# Recognising an EVE domain with a helical minibinder

The site on this EVE domain-containing protein from Pasteurellaceae poses a problem of mixed chemistry. Its strands and helices place nonpolar side chains beside lysines and glutamates, so a partner that covers the greasy surface must also accommodate charges of both signs.

Target sequence: MKKYWWVNQSTKKGYAQNKIIWAPEKNKQGNRVPHWDSLFDANIGDEVIHYTDGYIVGISQVIGKAKKASNPYPDNLQWGINGKQLTIEYYEINPIHKEAIHLNIRKDDKSVFDKNGHVKQGYFFLIDDMLQQEIKKLLEKNNHEAL

Starting binder, 71 residues: MKRNLTPEQEAIFRRGIEELRALVESGSVKSPENLEVAKLYVRQFGARPAAGEADFSDLLMLAFFLKKVAQ

Structure prediction before any mutation:
């Protein structure tokens, strides 16, 4: 069954992120991080919702499984050199503000949002069924003209 | 519960997949990166029953991709 993922990005574009999603192997304490290792759970054909600064800004399709990879951001080595990357085909959309997702849906969601309806701190999350169906409705409403 | 395309949207999706298949077969997708993506779309959705498994996000991404490779 196709899965839907959410990635929290530090910038709207990020050149490497348009074709890959990369995460470090371990944090500074030497521990693996579940929401980084979740990249290994994504399959070819899965979809990714790209979020930054209050907006869903893009969608992508997974086109290659996660594999070990060096940090693609030479100016941002604070995350270390070793990691893993997922290969994607990325598309910019008409942005959707997170508040377009009804507050009750966000507060009830346990996958991406916290109990107050704010996006959880973290990187790469599997999206629960109710949230992904709401996001698809918003995609259709907000991006139907692209057809 | 799955959200399927409307009959009109499904027809648009099917025409888009057939257009993409024709571009691949004629060698019209020049970029190696784009060709790889195109082949994945055709493999995933090229059979008639598989087109019924697409949702709106698949249709949207196909529409963007076709526009990209037509340039």
């Amino acid at each position: 069954m196709k899965k839907y993922w959410w990635v929290n990005q530090s910038t709207k574009k990020g050149y490497a992120q348009n074709k890959i999603i990369w995460a470090p192997e371990k944090n500074k304490q030497g521990n693996r991080v579940p929401h980084w290792d979740s990249l290994f759970d994504a399959n070819i054909g899965d979809e990714v919702i790209h979020y930054t600064d209050g907006y869903i800004v893009g969608i992508s399709q997974v086109i290659g499984k996660a594999k070990k990879a060096s940090n693609p951001y030479p100016d941002n080595l604070q995350w270390g050199i070793n990691g893993k990357q997922l290969t994607i085909e990325y598309y910019e959309i008409n942005p959707i503000h997170k508040e377009a997702i009804h507050l009750n849906i966000r507060k009830d969601d346990k996958s991406v949002f916290d109990k107050n309806g704010h996006v959880k701190q973290g990187y790469f999350f599997l999206i629960d069924d109710m949230l992904q169906q709401e996001i698809k409705k918003l995609l259709e409403k907000n991006n139907h003209e692209a057809l | 519960m799955k959200r399927n395309l409307t009959p009109e949207q499904e027809a648009i999706f099917r025409r888009g997949i057939e257009e993409l298949r024709a571009l691949v077969e004629s060698g019209s997708v020049k970029s190696p990166e784009n060709l790889e993506v195109a082949k994945l779309y055709v493999r995933q959705f090229g059979a008639r029953p598989a087109a019924g498994e697409a949702d709106f996000s698949d249709l949207l991404m196909l529409a963007f991709f076709l526009k990209k490779v037509a340039q």

All structures and effects on binding here come from a model that predicts and assesses the interface, not from measurement. Each step mutates the parent sequence, meaning the best binder so far, and is judged against it.

## 1. L60K and A63F

With L60K and A63F, the binder is far less likely to bind, by the model. In the parent's third helix, Leu60 rests against target Ile59 and Asn143, while Ala63 only grazes target Ala146 and Leu147. The mutant cannot be placed reliably. Burying a lysine is a plausible cause, although the added phenylalanine may contribute.

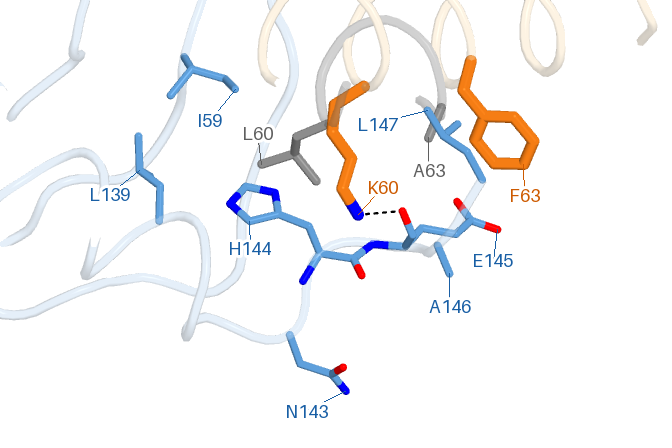
L60K and A63F near target Ile59, Asn143 and Leu147, with old side chains gray, new ones orange and target residues blue. Throughout, dashed lines are the polar contacts of just the one model drawn; only those that persist from model to model count as bonds in the text.

## 2. E33V and L40F

The model finds binding less likely after E33V and L40F, both in helix 2. Binder Glu33 has no consistent partner, and its replacement merely brushes target Ile63. Phe40 gives up the leucine's contact with Ile63 for target Ile44, Gly45 and Gln61. The ring may fit this surface less well, but the two effects are not separated.

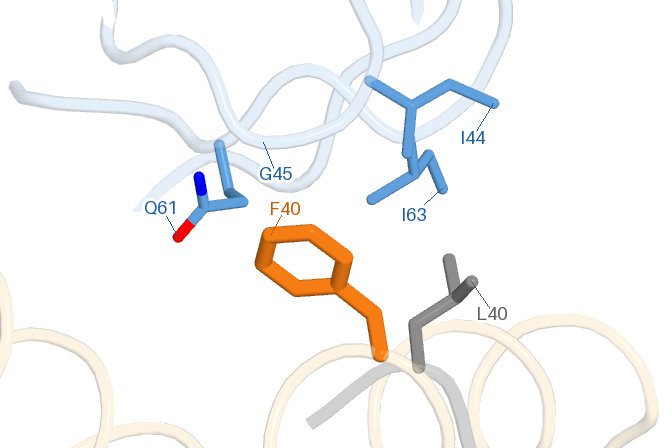
L40F with target Ile44, Gly45, Gln61 and Ile63.

## 3. F56M and F64R

Combining F56M and F64R lowers the predicted likelihood of binding. On helix 3, Met56 keeps target Glu140 and Leu147 but loses Leu139. Binder Arg64 stays against target Tyr91 and trades Ala146 for a hydrogen bond to Asn143. The lost nonpolar packing apparently outweighs this bond and the contacts gained elsewhere.

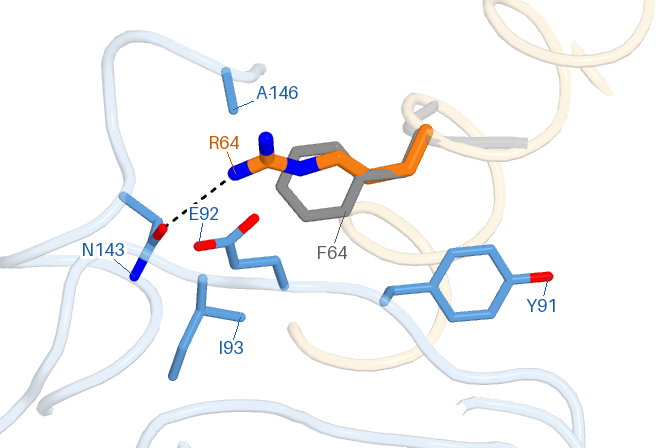
F64R with target Tyr91, Asn143 and Ala146.

## 4. D55H and K68M

D55H with K68M makes binding far less likely in the model. The parent's Asp55, in the loop before helix 3, hydrogen-bonds to target Tyr4 and pairs with Lys136. Binder Lys68 forms a salt bridge with target Glu89. The mutant has no dependable placement, perhaps because ion pairs are removed at both ends of the helix.

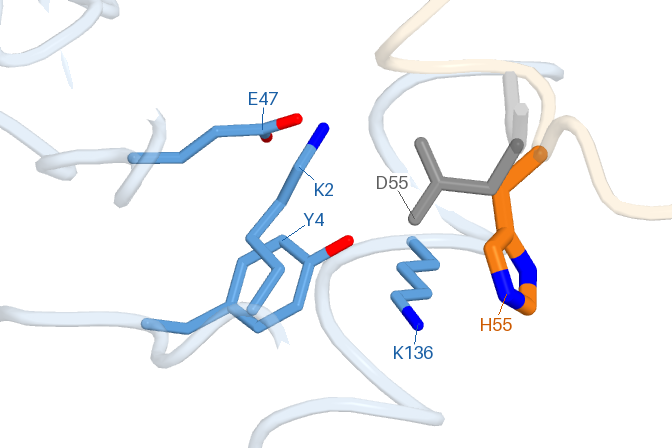
D55H with target Lys2, Tyr4, Glu47 and Lys136.

## 5. F64M

F64M leaves the binder about as likely to bind, by the model, and is not retained. Methionine still lies against target Tyr91, though it loses Ala146. A flexible nonpolar chain seems an adequate substitute for the ring here.

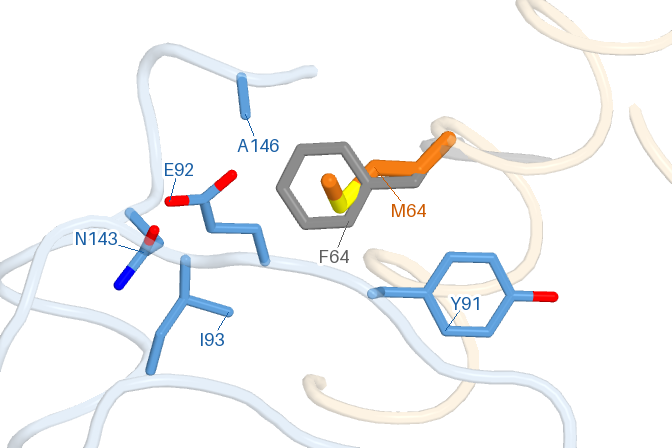
F64M with target Tyr91, Ile93 and Ala146.

## 6. F56Y

The predicted chance of binding hardly moves with F56Y, so the parent sequence stands. Tyrosine preserves the packing against target Leu139, Glu140 and Leu147 and adds a hydrogen bond to the backbone of Asn143. That bond may only repay the cost of taking the hydroxyl out of water.

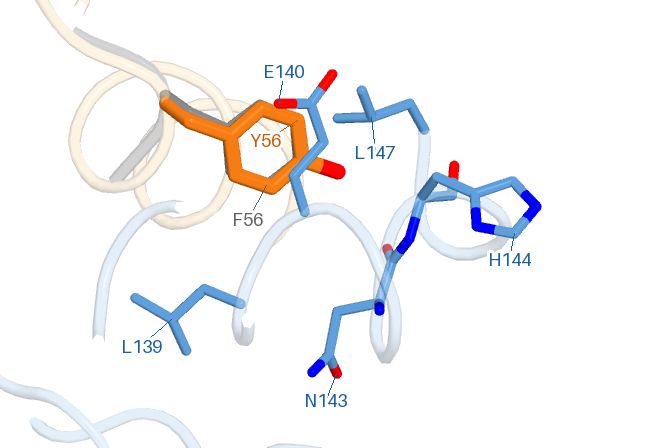
F56Y with target Leu139, Glu140, Asn143 and Leu147.

## 7. R3Y

By the model, the R3Y mutant is about as likely to bind as its parent, which is kept. Neither side chain at this loop position holds a steady contact with the target, consistent with the neutral result.

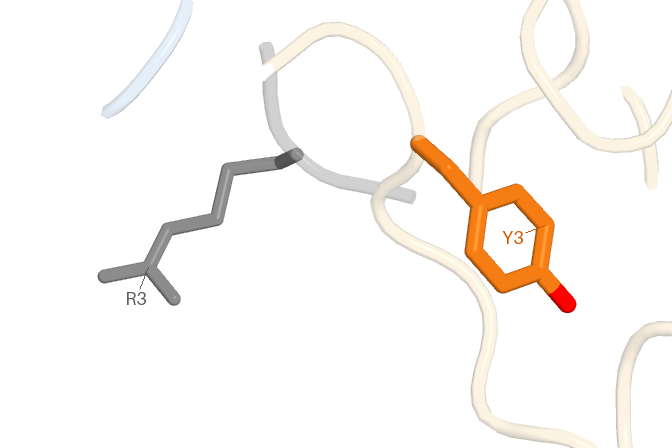
R3Y, with the old binder laid onto the new pose and no target residue close enough to draw.

## 8. D55V and K68D

D55V and K68D together leave the binder far less likely to bind, according to the model. No convincing bound arrangement emerges. Valine cannot reproduce the aspartate's polar bonds to target Tyr4 and Lys136, and binder Asp68 would bring a negative charge toward target Glu89. Either change could be responsible.

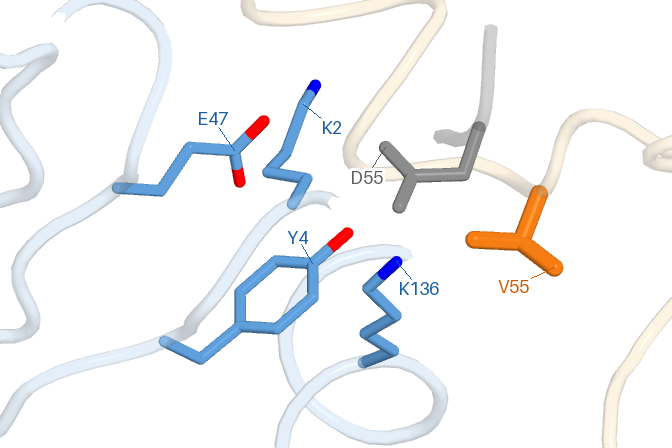
D55V with target Lys2, Tyr4, Glu47 and Lys136.

## 9. M61E

Binding becomes far less likely in the model with M61E. Binder Met61, in the middle of helix 3, lies across target Glu47, Ile59, Ser60, Gln61 and Tyr91. The mutant finds no reliable position, probably because its carboxylate would have to shed water beside the already negative Glu47.

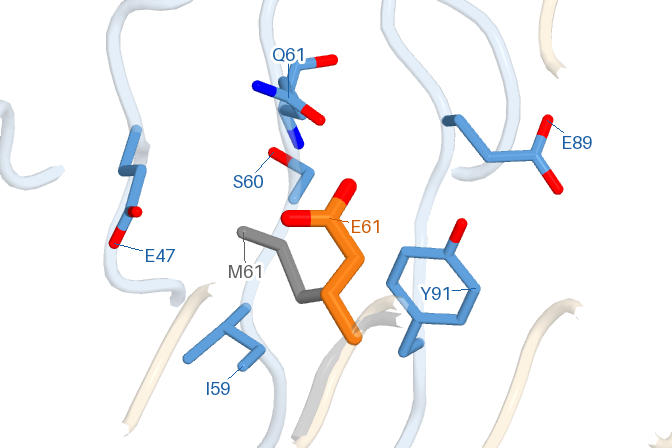
M61E laid onto the earlier design's pose, with target Glu47, Ile59, Gln61 and Tyr91.

## 10. F56A

The F56A mutant is far less likely to bind, by the model. Alanine retains target Glu140 but reaches neither Leu139 nor Leu147. Since tyrosine is tolerated here, the position seems to need enough bulk to span both leucines.

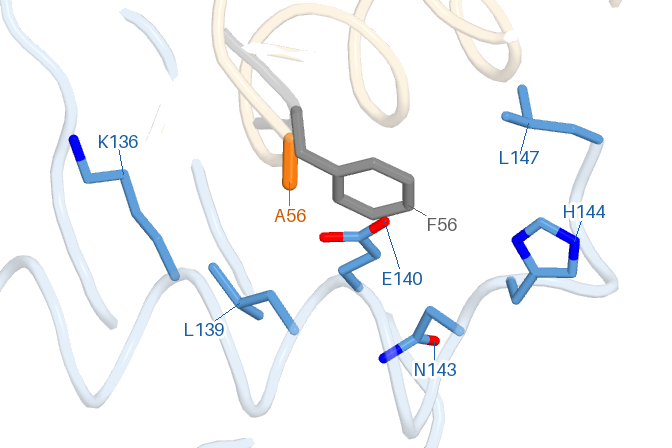
F56A with target Leu139, Glu140 and Leu147.

## 11. F56Y and S57H

Pairing F56Y with S57H sharply reduces the predicted likelihood of binding. Binder His57 keeps the serine's hydrogen bond to target Glu47 while pressing against that residue and Lys136. The binder shifts: its Tyr56 loses target Leu139 and bonds to His144, and its Gln9, Val37 and Leu40 each lose a contact. F56Y alone is neutral, so crowding by histidine is the likelier cause.

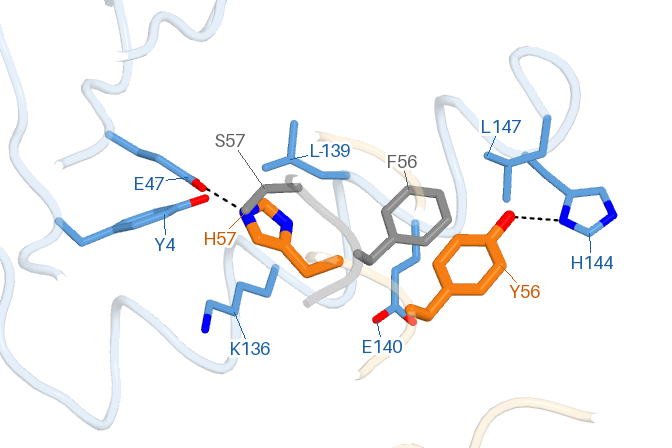
S57H and F56Y with target Glu47, Lys136, Leu139 and His144.

## 12. L60G

L60G yields a binder that the model considers far less likely to bind. Glycine removes the side chain that meets target Ile59 and Asn143, and the complex is no longer predicted with confidence. Lost packing and glycine's tendency to loosen helices may both matter.

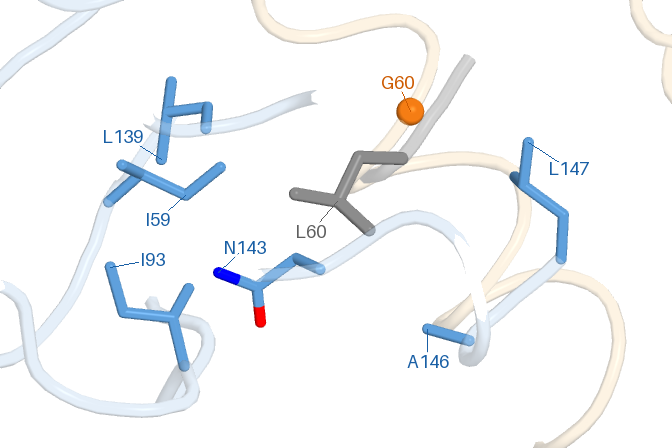
L60G laid onto the earlier design's pose, with target Ile59, Leu139 and Asn143.

## 13. K68E

After K68E, binding is far less likely, by the model. The salt bridge to target Glu89 becomes a close encounter between like charges. Despite some new contacts elsewhere, binder Val37, Leu40 and Tyr41 each lose an interaction. Repulsion is the natural explanation, and may also contribute in step 8.

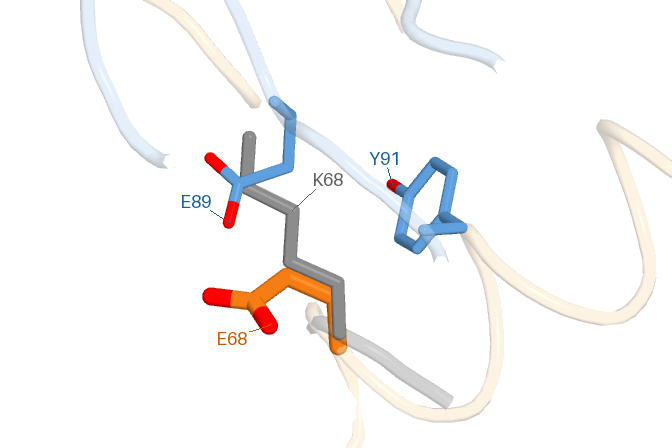
K68E with target Glu89 and Tyr91, the old binder laid onto the new pose.

## 14. A63I

A63I makes essentially no difference to the modelled likelihood of binding and is not carried forward. Like alanine, isoleucine only skims target Ala146 and Leu147, suggesting a peripheral position. Binder Arg3 picks up target Lys137 and Glu140, without evident benefit.

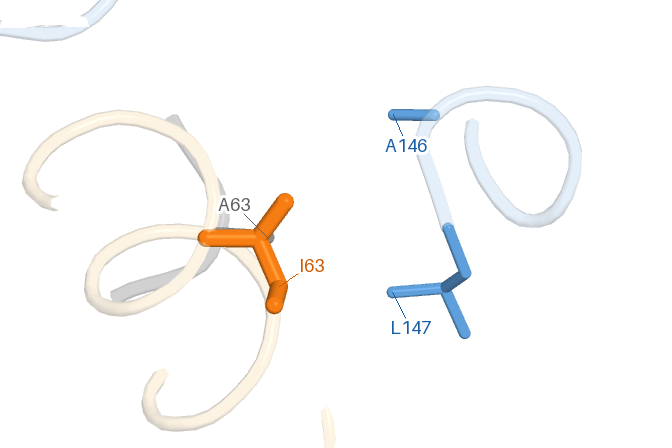
A63I with target Ala146 and Leu147.

## 15. M61I

With M61I, the binder is more likely to bind, by the model, and becomes the parent sequence. Isoleucine keeps target Glu47, Ile59 and Tyr91 while releasing Ser60 and Gln61. Binder Phe64 now reaches target Ile93, and binder Arg3 pairs with target Glu140. A compact, branched hydrocarbon may seat the helix better and lose less freedom on burial than methionine.

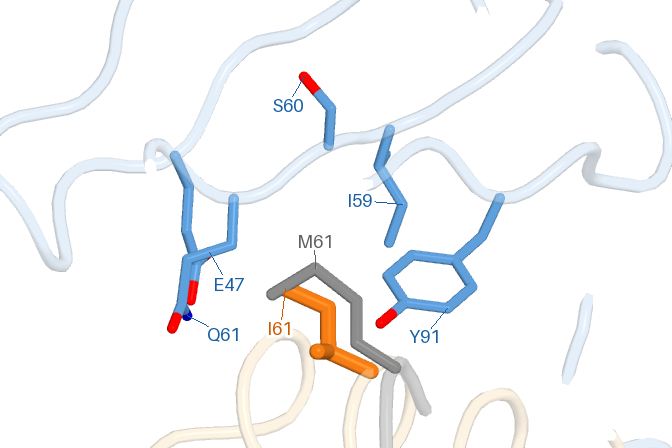
M61I with target Glu47, Ile59, Gln61 and Tyr91.

## 16. Q44L and S57T

Adding Q44L and S57T to the M61I parent makes binding more likely in the model, and both are kept. Binder Gln44, in helix 2, makes only glancing contact in that parent, whereas leucine settles against target Gly45 and Gln61. Binder Thr57 retains the hydrogen bond to target Glu47, adds one to Tyr4, and packs against Tyr4 and Ile59. Binder Arg48 also engages target Lys2 and the Gly45 backbone. Both mutations plausibly improve packing, but neither is tested alone.

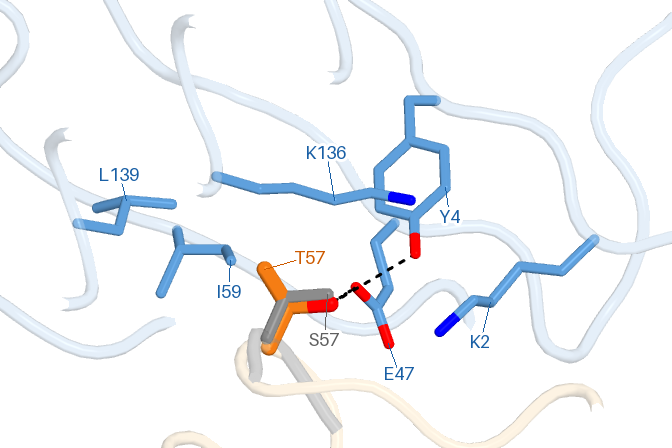
S57T with target Tyr4, Glu47 and Ile59.

## What this target asks of a binder

The best design carries Q44L, S57T and M61I. By the model it is far more likely to bind than the starting binder, and its interface is predicted with confidence.

Final sequence: MKRNLTPEQEAIFRRGIEELRALVESGSVKSPENLEVAKLYVRLFGARPAAGEADFTDLLILAFFLKKVAQ

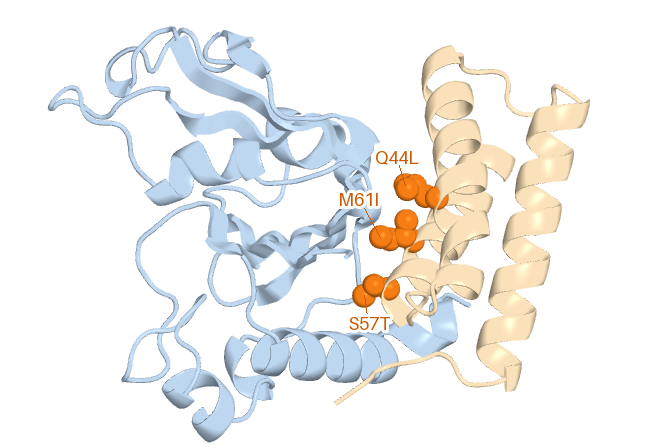
The final complex, with the target pale blue, the binder pale orange and side chains that differ from the start as orange spheres.

The predictions favor a nonpolar face on binder helix 3. This means an aromatic ring at 56 spanning target Leu139 and Leu147, leucine at binder position 60, and isoleucine at 61 over target Ile59 and Tyr91. Binder position 64 accepts phenylalanine or methionine, while 3 and 63 tolerate the single mutations tried.

Around that face they favor matched polar groups. Binder Lys68 meets target Glu89, and binder Asp55 meets target Tyr4, Lys2 and Lys136, although the aspartate is never mutated alone. A small hydroxyl-bearing residue suits binder position 57, with threonine there and leucine at 44 favored as a pair. The predictions argue against stripping the side chains from binder positions 56 or 60, crowding 57, or placing acids at 61 or 68, where they face the target's glutamates.